Designing a minibinder against an Apibacter MerR protein

The target is a MerR HTH family regulatory protein from Apibacter.

Target sequence: MKNDLITIEEYSNHYNVDVSFIENLENLGLIHTVQKEQIKYIPFDILSDLESYSRMFYDMDINLAGIDAVKNLLYKIQKLQHEMTELKNRLKFYE

Starting binder: SDEDDEEELEEELEELQEEIEKAKNAKEIQIAFFKILALVGKPVGEDEEEIEEFWEDLDEVAQFFKGPEGLEKFRRLVDEFLDVLLN

Structure prediction before any mutation:
């Protein structure tokens, strides 16, 4: 458990990301946190998402509403890619 | 010799990807990407409404790239979408 979590402050310091940005992502439902003893932690399973959102915000100047729009579009693209791969695999078995 | 539909699809996709790289504005990128989505979505049964929802989402995303260097940042994002979609 402890090795699977990082505090918001630790993440903020390590990656040079504002605490307010991380908390705004949580408030919008783009990430989830775990709270223990009034300290918020970021689960390791969402760190790649958080890194991606940070690139969008700090490097690409996309605001939080834009990040939500990109996330929704990317999900649809990934779903479509998965369906394309499944179809290709099924056709291969009919040879 | 009979033409292979897969070869024609791959050639059309390559042409559309070149259009994205050459595009002079966000609208040209959006149109080329939309055509790619329509092209690859047809075989897996995506209907026209689902493809049009992609357009609406992409148009919304594009609105966030209106500042300086916005076109190149939008192009890079769409290139990332293509990497996910086609690989």
């Amino acid at each position: 458990m402890k090795n699977d979590l990082i505090t918001i402050e630790e993440y903020s310091n390590h990656y040079n990301v504002d605490v307010s940005f991380i908390e705004n992502l949580e408030n919008l439902g783009l990430i989830h946190t775990v709270q223990k003893e009034q300290i918020k932690y970021i689960p390791f399973d969402i760190l790649s998402d958080l890194e991606s959102y940070s690139r969008m915000f700090y490097d690409m100047d996309i605001n939080l509403a834009g990040i939500d729009a990109v996330k929704n579009l990317l999900y649809k693209i990934q779903k479509l890619q998965h369906e394309m791969t499944e179809l290709k695999n099924r056709l291969k078995f009919y040879e | 010799s009979d033409e292979d539909d897969e070869e024609e699809l791959e050639e059309e996709l390559e042409e559309l990807q070149e259009e994205i790289e050459k595009a002079k504005n966000a609208k040209e990128i959006q149109i080329a990407f939309f055509k790619i989505l329509a092209l690859v979505g047809k075989p897996v049964g995506e209907d026209e409404e689902e493809i049009e929802e992609f357009w609406e989402d992409l148009d919304e995303v594009a609105q966030f790239f209106k500042g300086p260097e916005g076109l190149e940042k939008f192009r890079r994002l769409v290139d990332e979408f293509l990497d996910v979609l086609l690989n």

Every structure and outcome here comes from a computational prediction, and none from a laboratory measurement.

Our model suggests that E6L with E46Y enhances the starting binder's recognition of the target. In a binder loop, Glu46 touches target Leu80 but sits near the similarly charged Glu83. Tyr46 lies against both and hydrogen bonds to Glu83, plausibly turning repulsion into attraction. Binder position 6, in helix 1, has no stable contact either way, though its contribution cannot be separated. This design becomes the current lead, on which new designs are built until one improves on it.

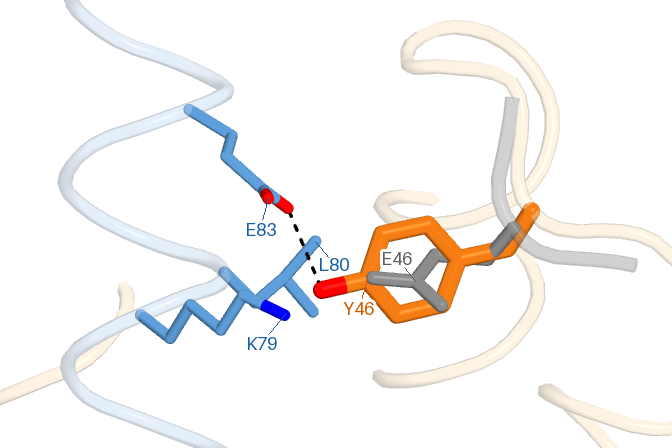
E46Y, with the old side chain in gray, the new one in orange, and target Lys79, Leu80 and Glu83 in blue. Only one of the repeated predictions is pictured each time, with dashes for its possible hydrogen bonds; the discussion ignores those that don't recur across predictions.

Variant L77E/F81G is predicted to be strongly affinity-lowering. In helix 4 of the current lead, Leu77 touches target Val70, while Phe81 nestles among target Val70, Leu73, Leu74 and Ile77. The variant cannot be placed reliably, probably because it brings a charge to this hydrophobic patch and removes the ring that covers it.

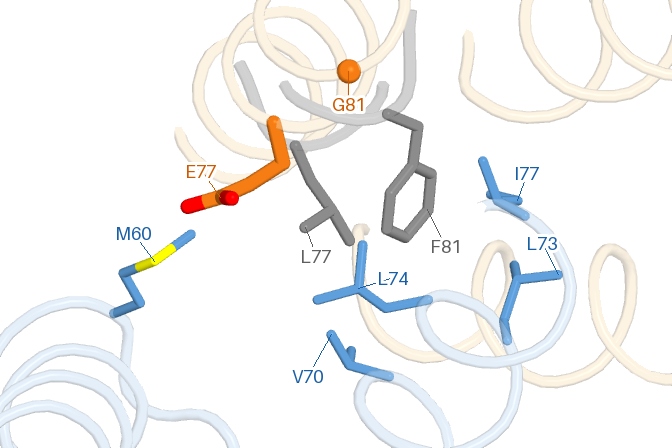
F81G and L77E laid onto the earlier pose, with target Met60, Val70, Leu73, Leu74 and Ile77.

With A32L and V40Q, affinity will probably stay put. Both are in binder helix 2, where position 32 never steadily engages the target. Gln40 keeps valine's contacts with target Leu80 and Met84, suggesting that this spot accepts a neutral polar side chain. Neither replacement is kept.

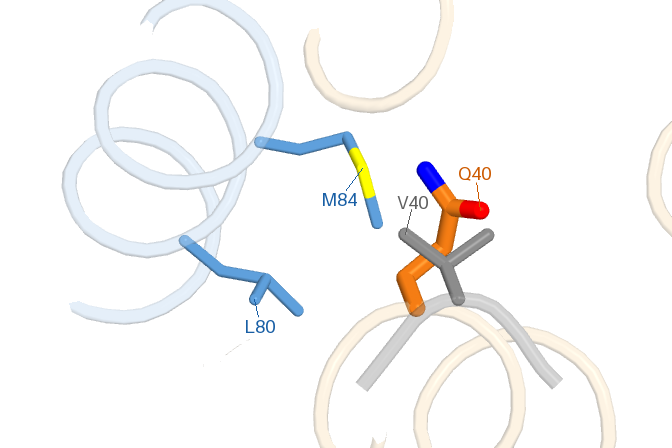
V40Q beside target Leu80 and Met84.

Our model suggests that V40N with F64Y has little effect on recognition. Binder Asn40 also holds on to target Leu80 and Met84. In binder helix 3, Tyr64 loses phenylalanine's contact with target Asn63 but still covers Ala65 and Gly66, small residues that presumably leave room for either ring.

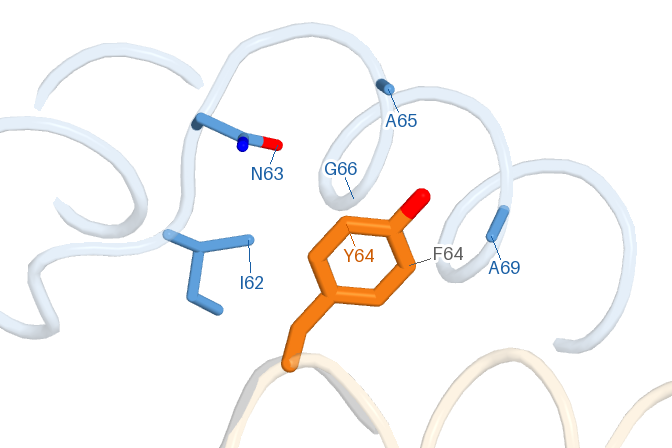
F64Y with target Ile62, Asn63, Ala65, Gly66 and Ala69.

Variant F33I/E60Q is modelled as affinity-preserving. In binder helix 2, Ile33 gives up phenylalanine's contact with target Ile77, while in helix 3, Gln60 rests on target Ala69 just as glutamate does. Neither that ring nor that charge appears essential.

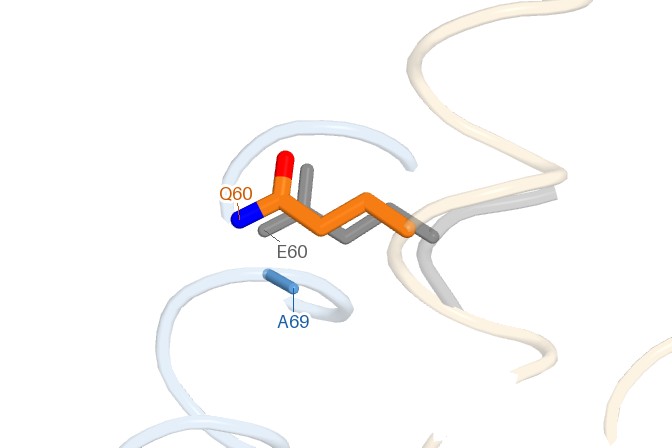
E60Q next to target Ala69.

Given A26L and L77I, predicted affinity increases. Binder Leu77 reaches only target Val70, whereas isoleucine also meets target Met56 and Met60. Its different branching may fit these flexible, oily side chains better. Binder position 26, in helix 2, has no lasting contact before or after, but neither replacement is tested alone. Both are carried forward in what is now the current lead.

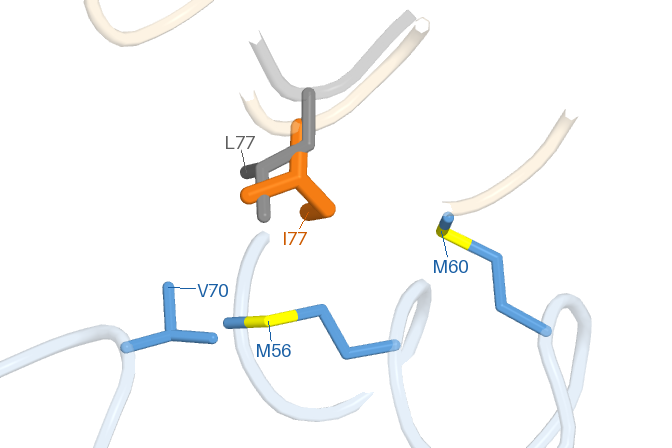
L77I among target Met56, Met60 and Val70.

Our model suggests that P43L with F64Y leaves recognition much the same. In binder helix 2, Leu43 settles against target Leu87, which proline only grazes. Binder Tyr64 keeps target Asn63, Ala65 and Gly66 but loses Ala69. The exchange brings no apparent advantage, so the current lead stays.

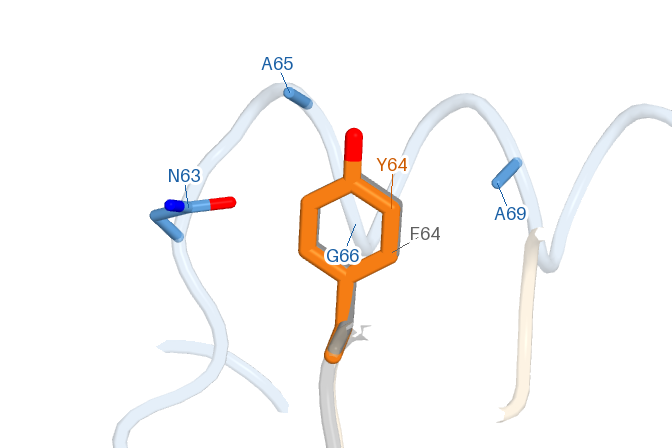
F64Y against target Asn63, Ala65, Gly66 and Ala69.

Variant V44E/I77L is computed to be affinity-lowering. Val44, in binder helix 2, contacts target Leu80, Glu83 and Met84. Glutamate loses Met84 and puts a negative charge near Glu83, while restoring binder Leu77 forfeits target Met56 and Met60. Either change could account for the decline.

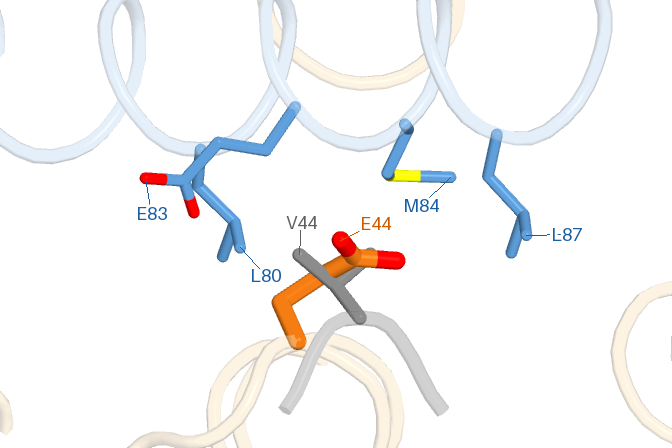
V44E near target Leu80, Glu83, Met84 and Leu87.

With L37Q and F65K, affinity is expected to fall sharply. Leu37, in binder helix 2, skims target Ile77 and Leu80, and Phe65, in helix 3, leans on target Ile62. No dependable complex emerges for the variant. Lysine likely suits that nonpolar contact poorly, and glutamine might also disturb the binder's own packing.

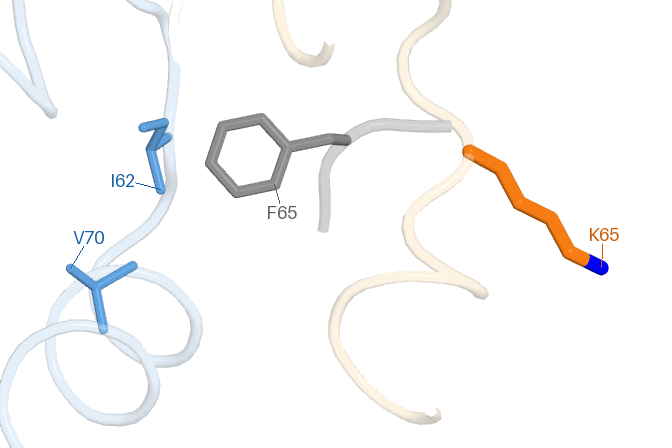
F65K laid onto the earlier pose, with target Ile62 and Val70.

Our model suggests that F64Y with F65L does not appreciably affect recognition. Binder Leu65 retains the contact with target Ile62, and Tyr64 covers target Ala65, Gly66 and Ala69, though no longer Asn63. Taken with the lysine design, this implies that position 65 needs hydrophobic character more than a ring.

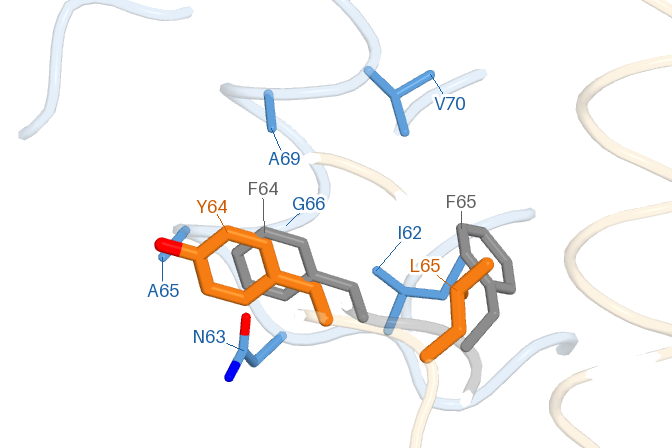
F64Y and F65L with target Ile62, Asn63, Ala65, Gly66, Ala69 and Val70.

Variant Y46N/F81I is predicted to be severely affinity-lowering. It removes the binder tyrosine that bonds to target Glu83 and the ring that spans target Val70, Leu73, Leu74 and Ile77, and no convincing binding arrangement remains. Since the design containing F81G also fares badly, Phe81's size and shape may matter, although both designs carry a second replacement.

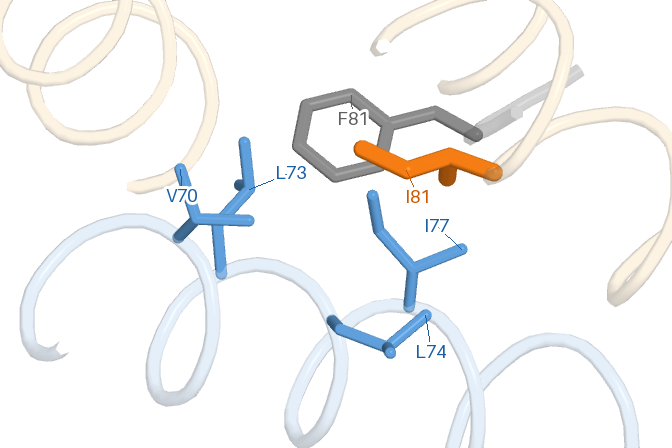
F81I facing target Val70, Leu73, Leu74 and Ile77.

In the event of G41A and Y46R, modelled affinity holds steady. In binder helix 2, Ala41 makes fuller contact with target Leu80 than glycine does. Binder Arg46 trades tyrosine's packing and hydrogen bond for a salt bridge to target Glu83, apparently another workable way to complement that acid. The current lead keeps Gly41 and Tyr46.

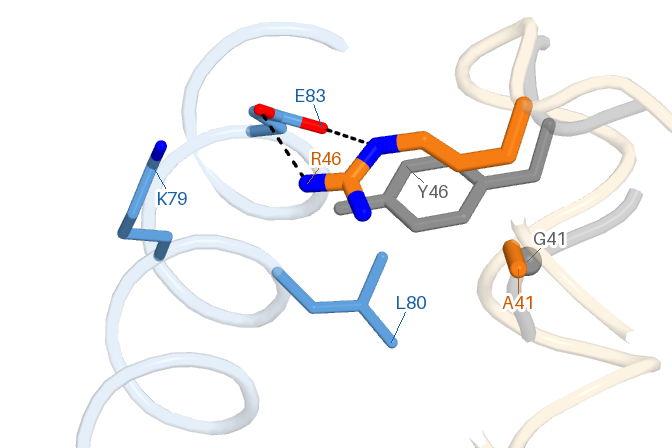
Y46R and G41A beside target Lys79, Leu80 and Glu83.

Our model suggests that V40M with D57E makes little difference to recognition. Binder Met40 touches target Leu80 and Met84, as valine does. In binder helix 3, Glu57 preserves aspartate's salt bridge to target Lys76, so either length of acid seems to serve.

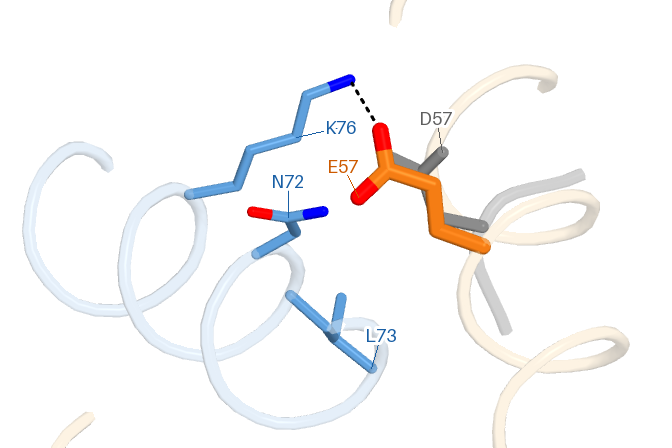
D57E with target Asn72, Leu73 and Lys76.

Variant F54W/N87I is computed to be affinity-preserving. Phe54, in binder helix 3, contacts target Leu73, Lys76 and Leu80, but tryptophan keeps only Leu80. At the binder's C terminus, Ile87 firms up a glancing contact with target Gln81. The effects may cancel, or both may be small.

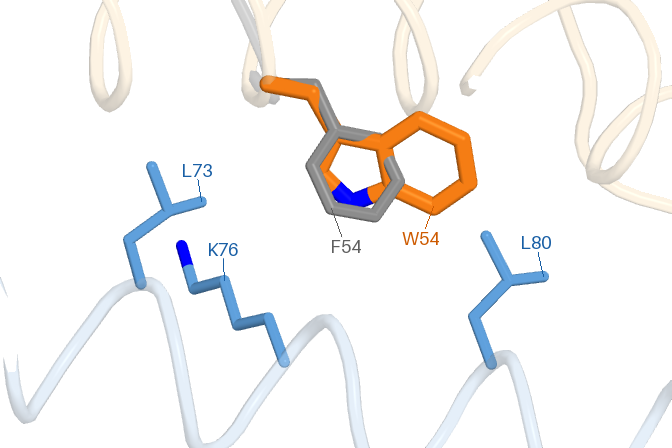
F54W alongside target Leu73, Lys76 and Leu80.

Given L37F and K73I, predicted affinity drops steeply. Lys73, in binder helix 4, lies against target Met60 and hydrogen bonds to its backbone. Isoleucine keeps the contact, but its side chain cannot make that bond, and binder Ile77 loses target Met56 and Met60. Meanwhile binder Phe37 presses on target Leu80 and binder Phe54 leaves it. A lost polar anchor and crowding are both plausible causes.

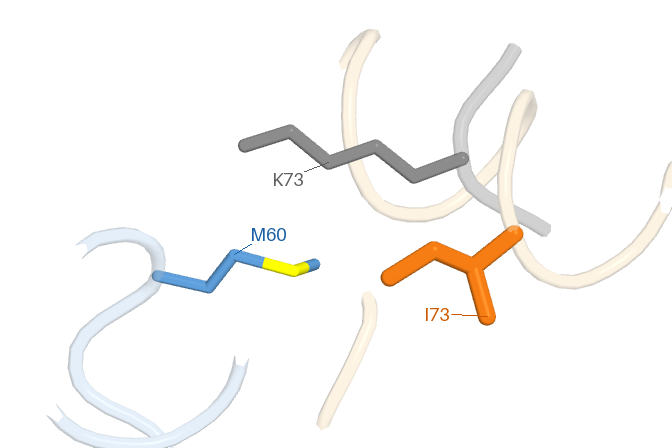
K73I at target Met60, with the old binder laid onto the new pose.

Our model suggests that F54P with F64S hinders recognition. Binder Pro54 keeps target Lys76 but loses Leu73 and Leu80, and proline may strain helix 3. Binder Ser64 touches target Ile62 and hydrogen bonds to the backbone of Asn63, but no longer covers Ala65, Gly66 or Ala69. The new bond seems a poor return for giving up both rings.

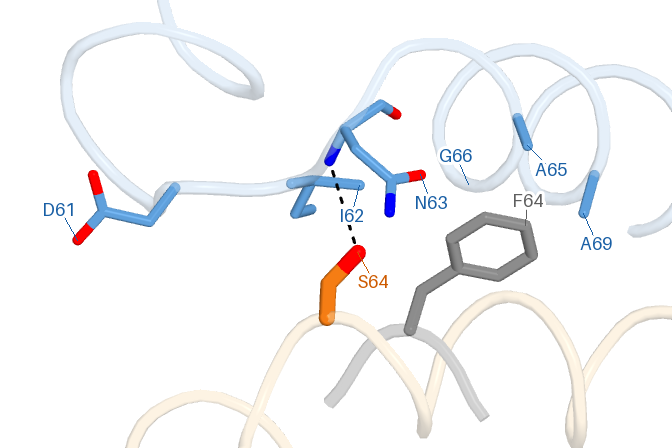
F64S with target Asp61, Ile62, Asn63, Ala65, Gly66 and Ala69.

Variant F64H/K73Y is modelled as affinity-lowering. Binder His64 retains only target Ala65 and Gly66, and Tyr73 moves to target Val70, abandoning Met60 and its backbone bond. The binder shifts, and its Ile77 again loses target Met56 and Met60. This supports the inference that Lys73 helps hold helix 4 in place.

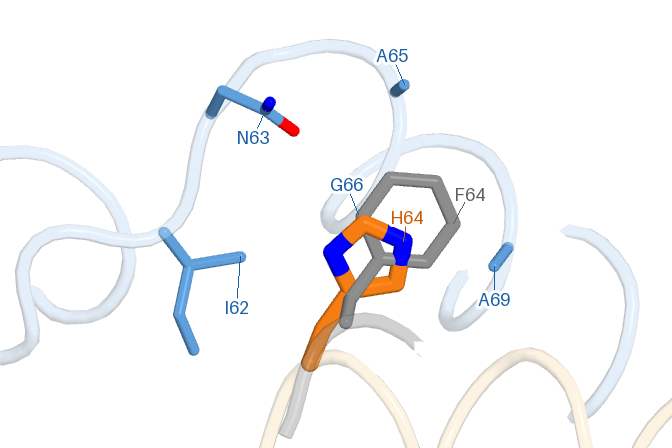
F64H near target Ile62, Asn63, Ala65, Gly66 and Ala69.

With V44E and Y46M, affinity is expected to decrease. Binder Glu44 contacts target Met84 and Leu87, leaving Leu80 and Glu83, perhaps because the two acids repel. Binder Met46 keeps target Leu80 but lacks tyrosine's bond to Glu83. The two effects cannot be separated here.

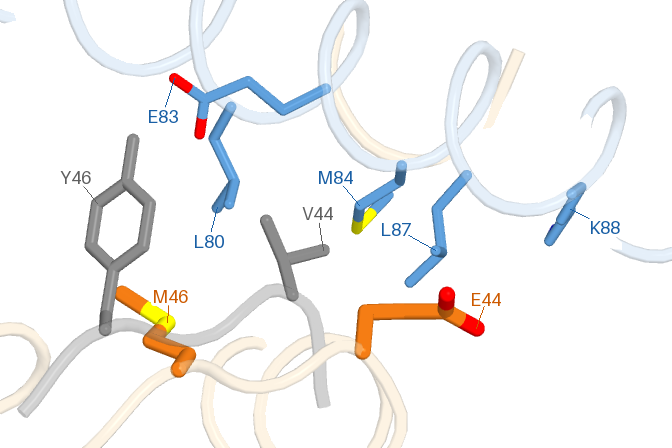
V44E and Y46M with target Leu80, Glu83, Met84, Leu87 and Lys88.

The best design overall is the current lead, which carries E6L, A26L, E46Y and L77I. Its interface is modelled with confidence, and it is predicted to bind better than the starting binder.

Final sequence: SDEDDLEELEEELEELQEEIEKAKNLKEIQIAFFKILALVGKPVGYDEEEIEEFWEDLDEVAQFFKGPEGLEKFRRIVDEFLDVLLN

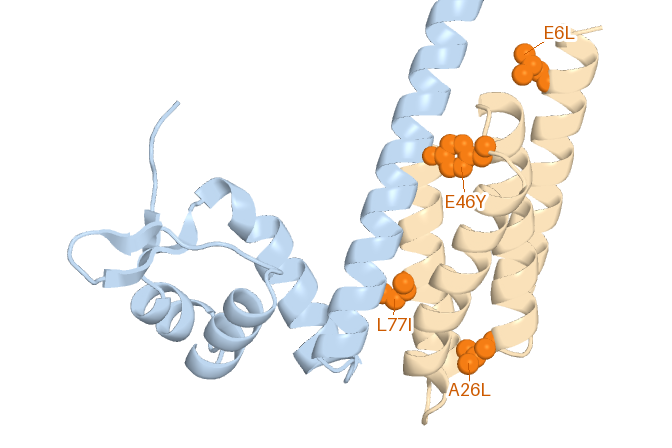
The final complex, with the target in pale blue, the binder in pale orange and side chains that differ from the start as orange spheres.

For this target, the predictions favor broad hydrophobic coverage supported by a few polar anchors, though paired replacements make each position's role an inference. On the binder, that means Phe81 over target Val70, Leu73, Leu74 and Ile77, with Leu58, Val61, Val84 and Leu85 contacting the same helix. It also means isoleucine at 77 reaching target Met56 and Met60, a large aromatic at 54, phenylalanine or tyrosine at 64, and nonpolar side chains at 44 and 65.

The favored anchors are binder Lys73 to the backbone of target Met60, tyrosine or arginine at 46 facing target Glu83, and an acid at 57 facing target Lys76. Binder position 40 is permissive, accepting glutamine, asparagine or methionine. The predictions argue against acids at binder positions 44 and 46, charges at 65 and 77, shrinking Phe81, replacing Lys73, and stripping the rings from 54 and 64. Binder Leu37 also deserves caution despite its light contact, since both designs that replace it fare far worse.